The target was the phosphocarrier protein NPr from Alphaproteobacteria.

Target sequence: MQDTYSERFEIINEKGLHARAAAKLVETVERYDATAEIFKDGLQACGNSIMGLLMLAASRGTFIDVNTNGNQAKDLSEAIGVLIAARFGEDF

Starting nanobody, numbered sequentially along the chain: QLQLVESGGGLVQAGGSMRLSCAASRNVDILYMGWHRQAPGKQRELVAKIDLFGIDYADSVKGRFTISRDNTKNTVYLQMNSLKVEDTAVYYCAAIVAEDYKLYWGQGTQVTVSS

Predicted structure:
């Protein structure tokens, strides 16, 4: 039985979910045996789609809802949370 | 709320060794623990970290510094060998916890390497 997780994260880096941040999110998703769906303000993107993630326009101070599903759903959800809290590796 | 308590800093001669410790104030699910440093006039930089992807080091400390973690005690260590004057900085412990996905910082500990 595959696990499903849902978690809400605040975007805190200055540039938000821009191209480089979206690429790091996709890279993170692809490391796990799980999938992610990301939601913002009624919009939805697959966690493996850079263009989909960019279309969310998730700026600093906004929230995204992340649903993960699969054998490593919890691990992926936690990895996404760490990535966001660390500002996608950006200084600000 | 969560406090990170660093210990082990001080004065050491170049070529010497020093071990830093950082303990979390309570037993929580810690997803990231790391050491950062800030030299005078410089930006704070990552030195070493342990996270969900494993262990990573700054290029300037590879082969000289070793990070390790005692998960049962929520403590991270930084063993610093072959110290150089350039390693002089305030060293800060950092952690991200699953409870709130926030980055917590210690107060910092001074490391001074004399020639």
């Amino acid at each position: 039985m595959q696990d499903t997780y849902s978690e809400r994260f605040e975007i805190i880096n200055e540039k938000g979910l821009h191209a480089r941040a979206a690429a790091k999110l996709v890279e993170t998703v692809e490391r796990y045996d799980a999938t992610a769906e990301i939601f913002k303000d009624g919009l939805q993107a697959c966690g493996n789609s850079i263009m989909g993630l960019l279309m969310l326009a998730a700026s600093r101070g906004t929230f995204i809802d992340v649903n993960t599903n699969g054998n490593q759903a919890k691990d992926l959800s936690e990895a996404i949370g760490v990535l966001i809290a660390a500002r996608f590796g950006e200084d600000f | 709320q969560l406090q990170l308590v660093e210990s082990g800093g001080g004065l050491v001669q170049a070529g010497g060794s020093m071990r830093l410790s950082c303990a979390a104030s309570r037993n929580v699910d810690i997803l990231y623990m790391g050491w950062h440093r800030q030299a005078p006039g410089k930006q704070r930089e990552l030195v070493a970290k342990i996270d969900l992807f494993g262990i990573d080091y700054a290029d300037s400390v590879k082969g000289r510094f070793t990070i390790s973690r005692d998960n049962t005690k929520n403590t991270v260590y930084l063993q610093m060998n072959s110290l150089k004057v350039e390693d002089t900085a305030v060293y800060y412990c950092a952690a991200i916890v699953a409870e709130d996905y926030k980055l917590y910082w210690g107060q910092g500990t001074q490391v001074t390497v004399s020639s």

All structures and outcomes below were predicted by computation, and none was tested experimentally.

The first variant, D51L in CDR2, ranked worse than the starting design. It exchanged a charged side chain for a hydrophobic one, but neither nanobody could be placed reliably on the target, so no contact explained the result.

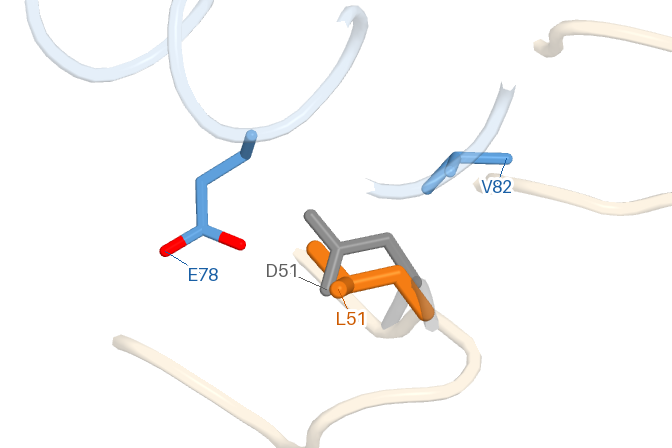
D51L near target Glu78 and Val82, with the old side chain in gray, the new one in orange and target residues in blue. Here and below, any dashes link polar atoms that lie close in one sampled model; the description keeps to bonds found in a majority of the models.

L31V+Y101L, in CDR1 and CDR3, also came out behind in the prediction. Both side chains became smaller, and the binding mode remained uncertain.

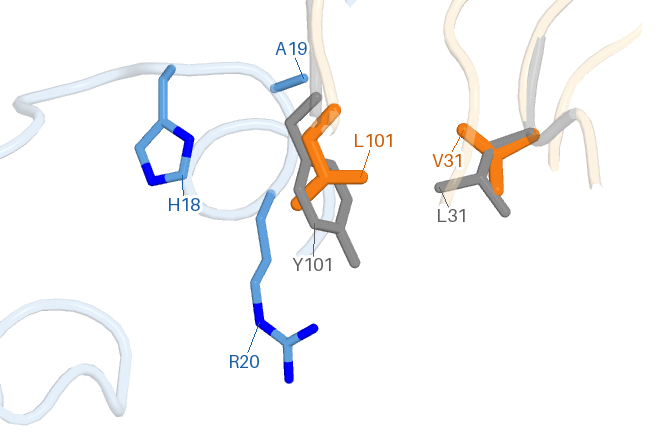
L31V+Y101L with target His18, Ala19 and Arg20.

Predicted binding was weaker with Y32W+L52V. Enlarging a CDR1 aromatic ring while shortening a CDR2 side chain produced no dependable interface to interpret.

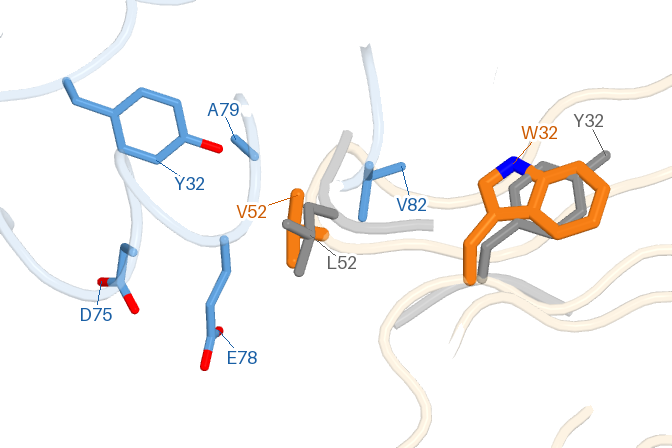
Y32W+L52V with target Tyr32, Asp75, Glu78, Ala79 and Val82.

F53D was predicted to be harmful. It replaced a CDR2 aromatic ring with a carboxylate, and the nanobody's position stayed unresolved.

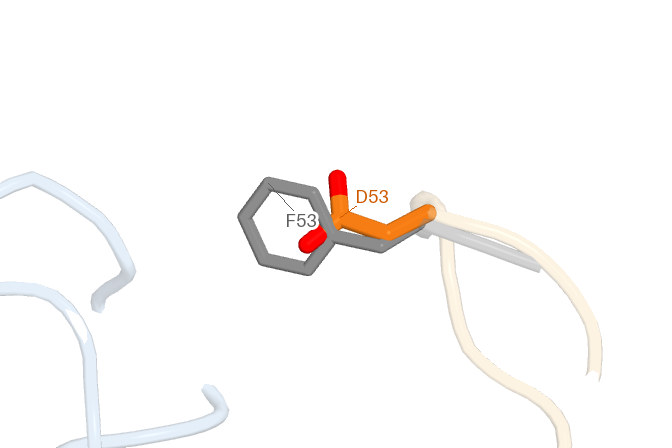
F53D, with no target residue near enough to be drawn.

L31N+Y101N was a poorer predicted binder as well. Two small polar amides did not settle the pose, and the starting design remained the incumbent.

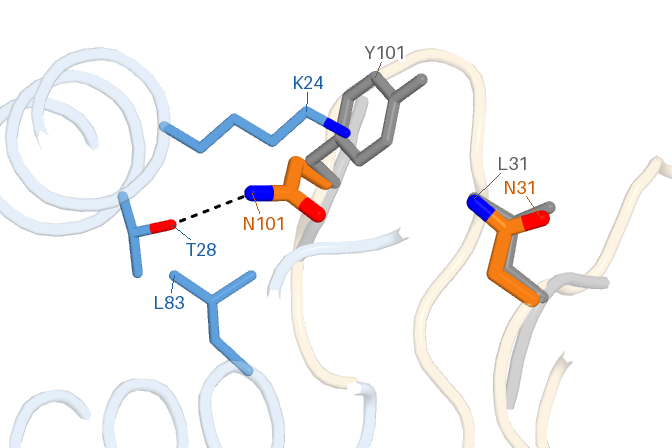
L31N+Y101N with target Lys24, Thr28 and Leu83.

L31P+G54F ranked far better and became the incumbent. A defined pose emerged, with binder Pro31 in CDR1 against target Val82 and binder Phe54 in CDR2 against target Arg31 and Tyr32. Proline may have stiffened its loop, while phenylalanine supplied a packing surface that glycine lacked, but this variant could not separate their contributions.

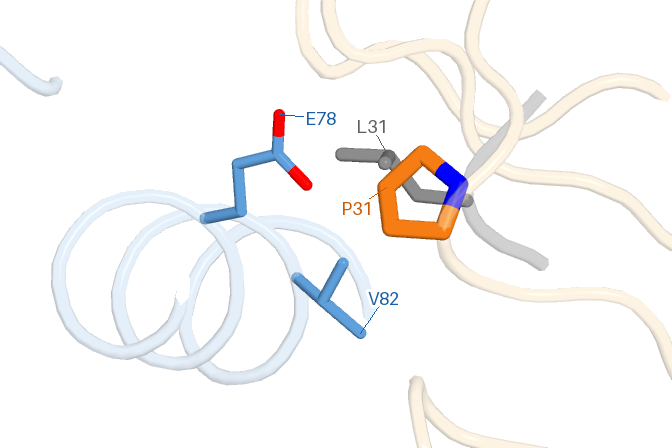
L31P with target Glu78 and Val82.

L103W in CDR3 strengthened predicted binding and was carried forward. Binder Leu103 had only grazed target Ala85, whereas Trp103 hydrogen-bonded to that residue's backbone and rested on target Ala86. The indole plausibly suited this spot by combining a broad nonpolar face with a hydrogen-bond donor. Elsewhere, binder Pro31 and Ala98 gained contact with target Glu78, and binder Ile96 lost contact with target Ala86.

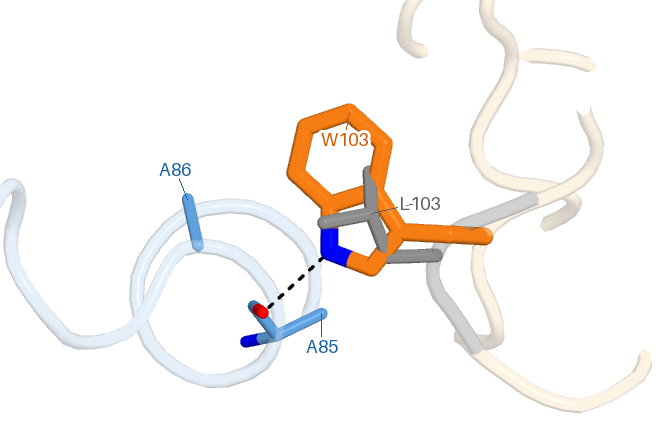
L103W with target Ala85 and Ala86.

D51L, tried again on this incumbent, came out ahead in the prediction and was retained. Binder Asp51 had made marginal contact with target Tyr32 and Val82, while Leu51 settled against target Leu83 and Ala86, a nonpolar patch likely to prefer leucine to a carboxylate. The pose shifted: binder Tyr32 moved from target Val82 to Ala86, and binder Lys49 hydrogen-bonded to the backbone of target Gly89. The salt bridge from binder Asp29 to target Lys74 was lost, as was the contact of binder Pro31 with target Glu78. Since D51L had ranked worse in the starting design, its benefit apparently depended on the intervening substitutions.

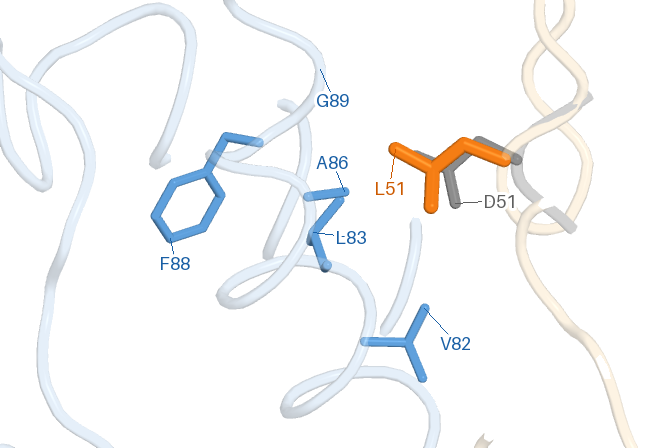
D51L with target Val82, Leu83, Ala86, Phe88 and Gly89.

L51D+V97T ranked worse than the new incumbent. Restoring binder Asp51 gave up the packing against target Leu83 and Ala86, and the pose shifted back, regaining the salt bridge to target Lys74 but losing the bond to target Gly89. Binder position 97 made no consistent contact as either valine or threonine, so the reversion was the likelier cause, although it was not isolated.

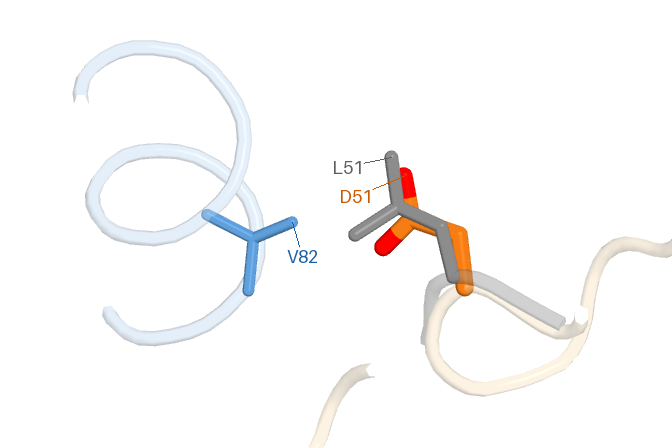
L51D with target Val82.

Predicted binding was far weaker with P31L+F54S. Binder Leu31 still met target Val82, but Ser54 lost the contacts that Phe54 made in the incumbent with target Lys24 and Glu27. Binder Lys49 and Leu51 also lost some packing, and binder Tyr101 lost its hydrogen bond to target Glu7. Removing either the aromatic ring or the proline could have been responsible.

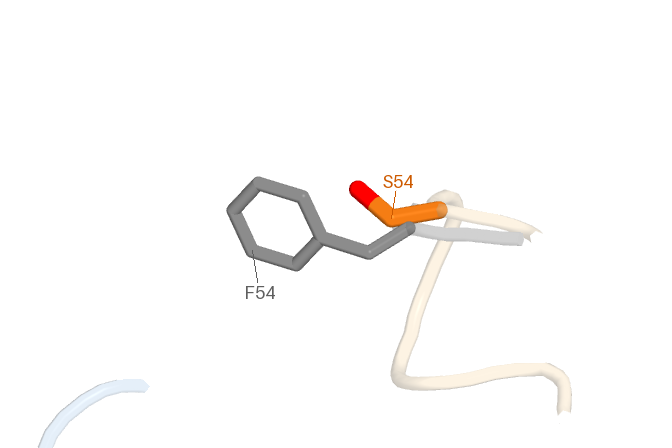
F54S, with no target residue within drawing distance.

P31L+L51D likewise fell far behind in the prediction. Binder Asp51 merely brushed target Val82, and the shifted nanobody traded contacts with target Leu83, Ala86 and Gly89 for others around Asp75, Glu78 and Val82. Binder Leu31 reached both target Glu78 and Val82, yet the decline was larger than with L51D+V97T, suggesting that the proline mattered in its own right.

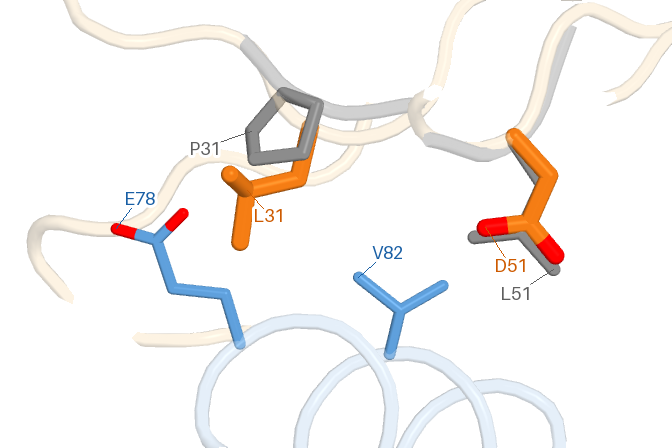
P31L+L51D with target Glu78 and Val82.

W103R was predicted to be harmful. The hydrogen bond to the backbone of target Ala85 disappeared, and binder Arg103 brought a positive charge close to target Arg87, probably adding repulsion.

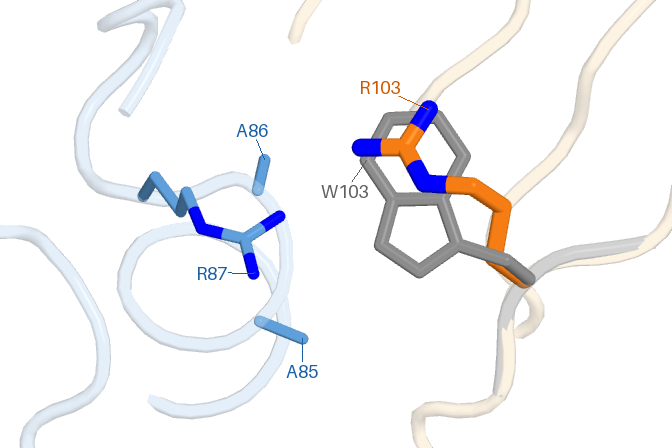
W103R with target Ala85, Ala86 and Arg87.

L52P gave a far poorer predicted binder. Binder Leu52 had lain against target Ala79 and Leu83, whereas Pro52 only skimmed target Tyr32. The neighboring binder Leu51 also lost its hold on target Leu83 and Ala86, so proline may have distorted CDR2 as well as removing a well-matched hydrophobic side chain.

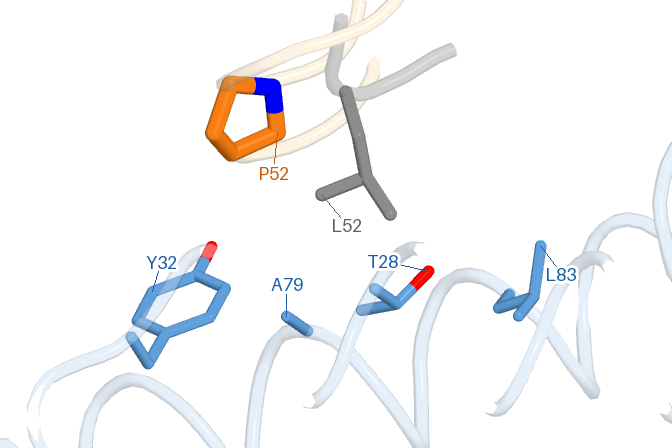
L52P with target Thr28, Tyr32, Ala79 and Leu83.

Y101L ranked worse. Binder Tyr101 had hydrogen-bonded to target Glu7 and spread across Glu7, Phe9, Glu78, Gly81 and Val82, linking a strand to a helix. Leu101 kept only target Gly81 and Val82, presumably because it lacked the ring's reach and the hydroxyl. Binder Tyr32 and Ile96 also lost packing against target Ala86 and Val82, respectively.

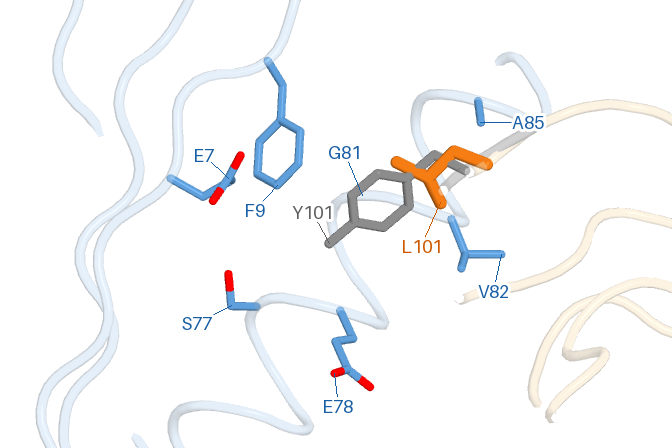
Y101L with target residues including Glu7, Phe9, Glu78, Gly81 and Val82.

With W103F, predicted binding was much weaker. The nanobody adopted a different pose, in which its Phe103 lay against target Tyr32, Asp75 and Glu78 and made a backbone hydrogen bond to that tyrosine. Phenylalanine has no side-chain donor for the backbone of target Ala85, and aromatic character alone seemed insufficient to preserve the incumbent's arrangement.

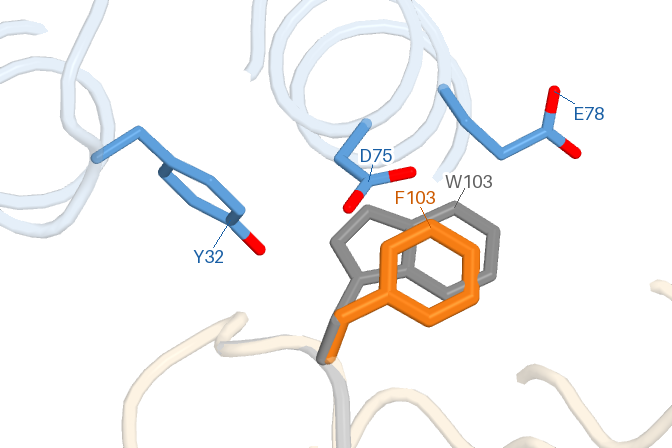
W103F with target Tyr32, Asp75 and Glu78.

W103I came out behind in the prediction. Binder Ile103 lost the bond to target Ala85 and found no lasting contact in its place. Binder Asp29 no longer sat near the like-charged target Glu78, but any relief from this was apparently too small to compensate.

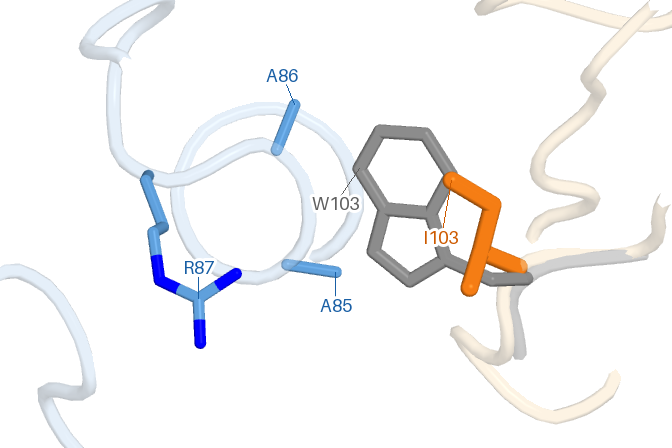
W103I with target Ala85, Ala86 and Arg87.

P31I ranked far worse. Binder Ile31 kept the contact with target Val82 and added one with Glu78, so lost packing did not explain the result. Together with the variants that restored leucine here, it suggested that proline's value lay in its compact shape or its restraint of the CDR1 backbone.

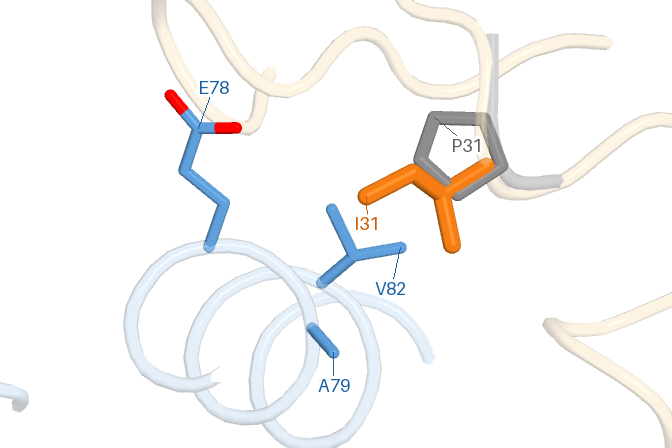
P31I with target Glu78, Ala79 and Val82.

The best design overall carried L31P+D51L+G54F+L103W. It ranked far better than the starting nanobody and had a confidently predicted interface.

Final sequence: QLQLVESGGGLVQAGGSMRLSCAASRNVDIPYMGWHRQAPGKQRELVAKILLFFIDYADSVKGRFTISRDNTKNTVYLQMNSLKVEDTAVYYCAAIVAEDYKWYWGQGTQVTVSS

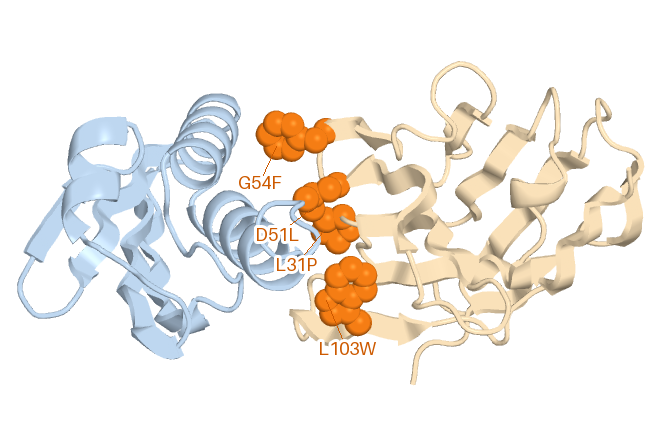
The final complex, with the target in pale blue, the binder in pale orange and the side chains that differ from the start as orange spheres.

Against this target, the predictions favored a binder that covered the helical surface from Glu78 to Ala86 with mostly nonpolar side chains. On the binder, this meant proline at 31 against target Val82 and leucines at 51 and 52 over target Ala79, Leu83 and Ala86, with Leu51 helping only after a pose had been established. Aromatic residues able to donate hydrogen bonds were preferred in CDR3: tyrosine at 101 for target Glu7 and tryptophan at 103 for the backbone of target Ala85. Binder Phe53 and Phe54 covered a second target helix at Lys24, Glu27, Thr28 and Arg31, although neither was changed alone in this pose. Binder Lys49, Ile96 and Ala98 added contacts but were never varied.

The predictions disfavored leucine or isoleucine at binder position 31, a return to aspartate at 51, proline at 52 and leucine at 101. At 103, they disfavored both purely hydrophobic side chains and a positive charge beside target Arg87. Extra contacts near target Lys74, Asp75 and Glu78 did not make up for losing the interactions around target Leu83, Ala85 and Ala86.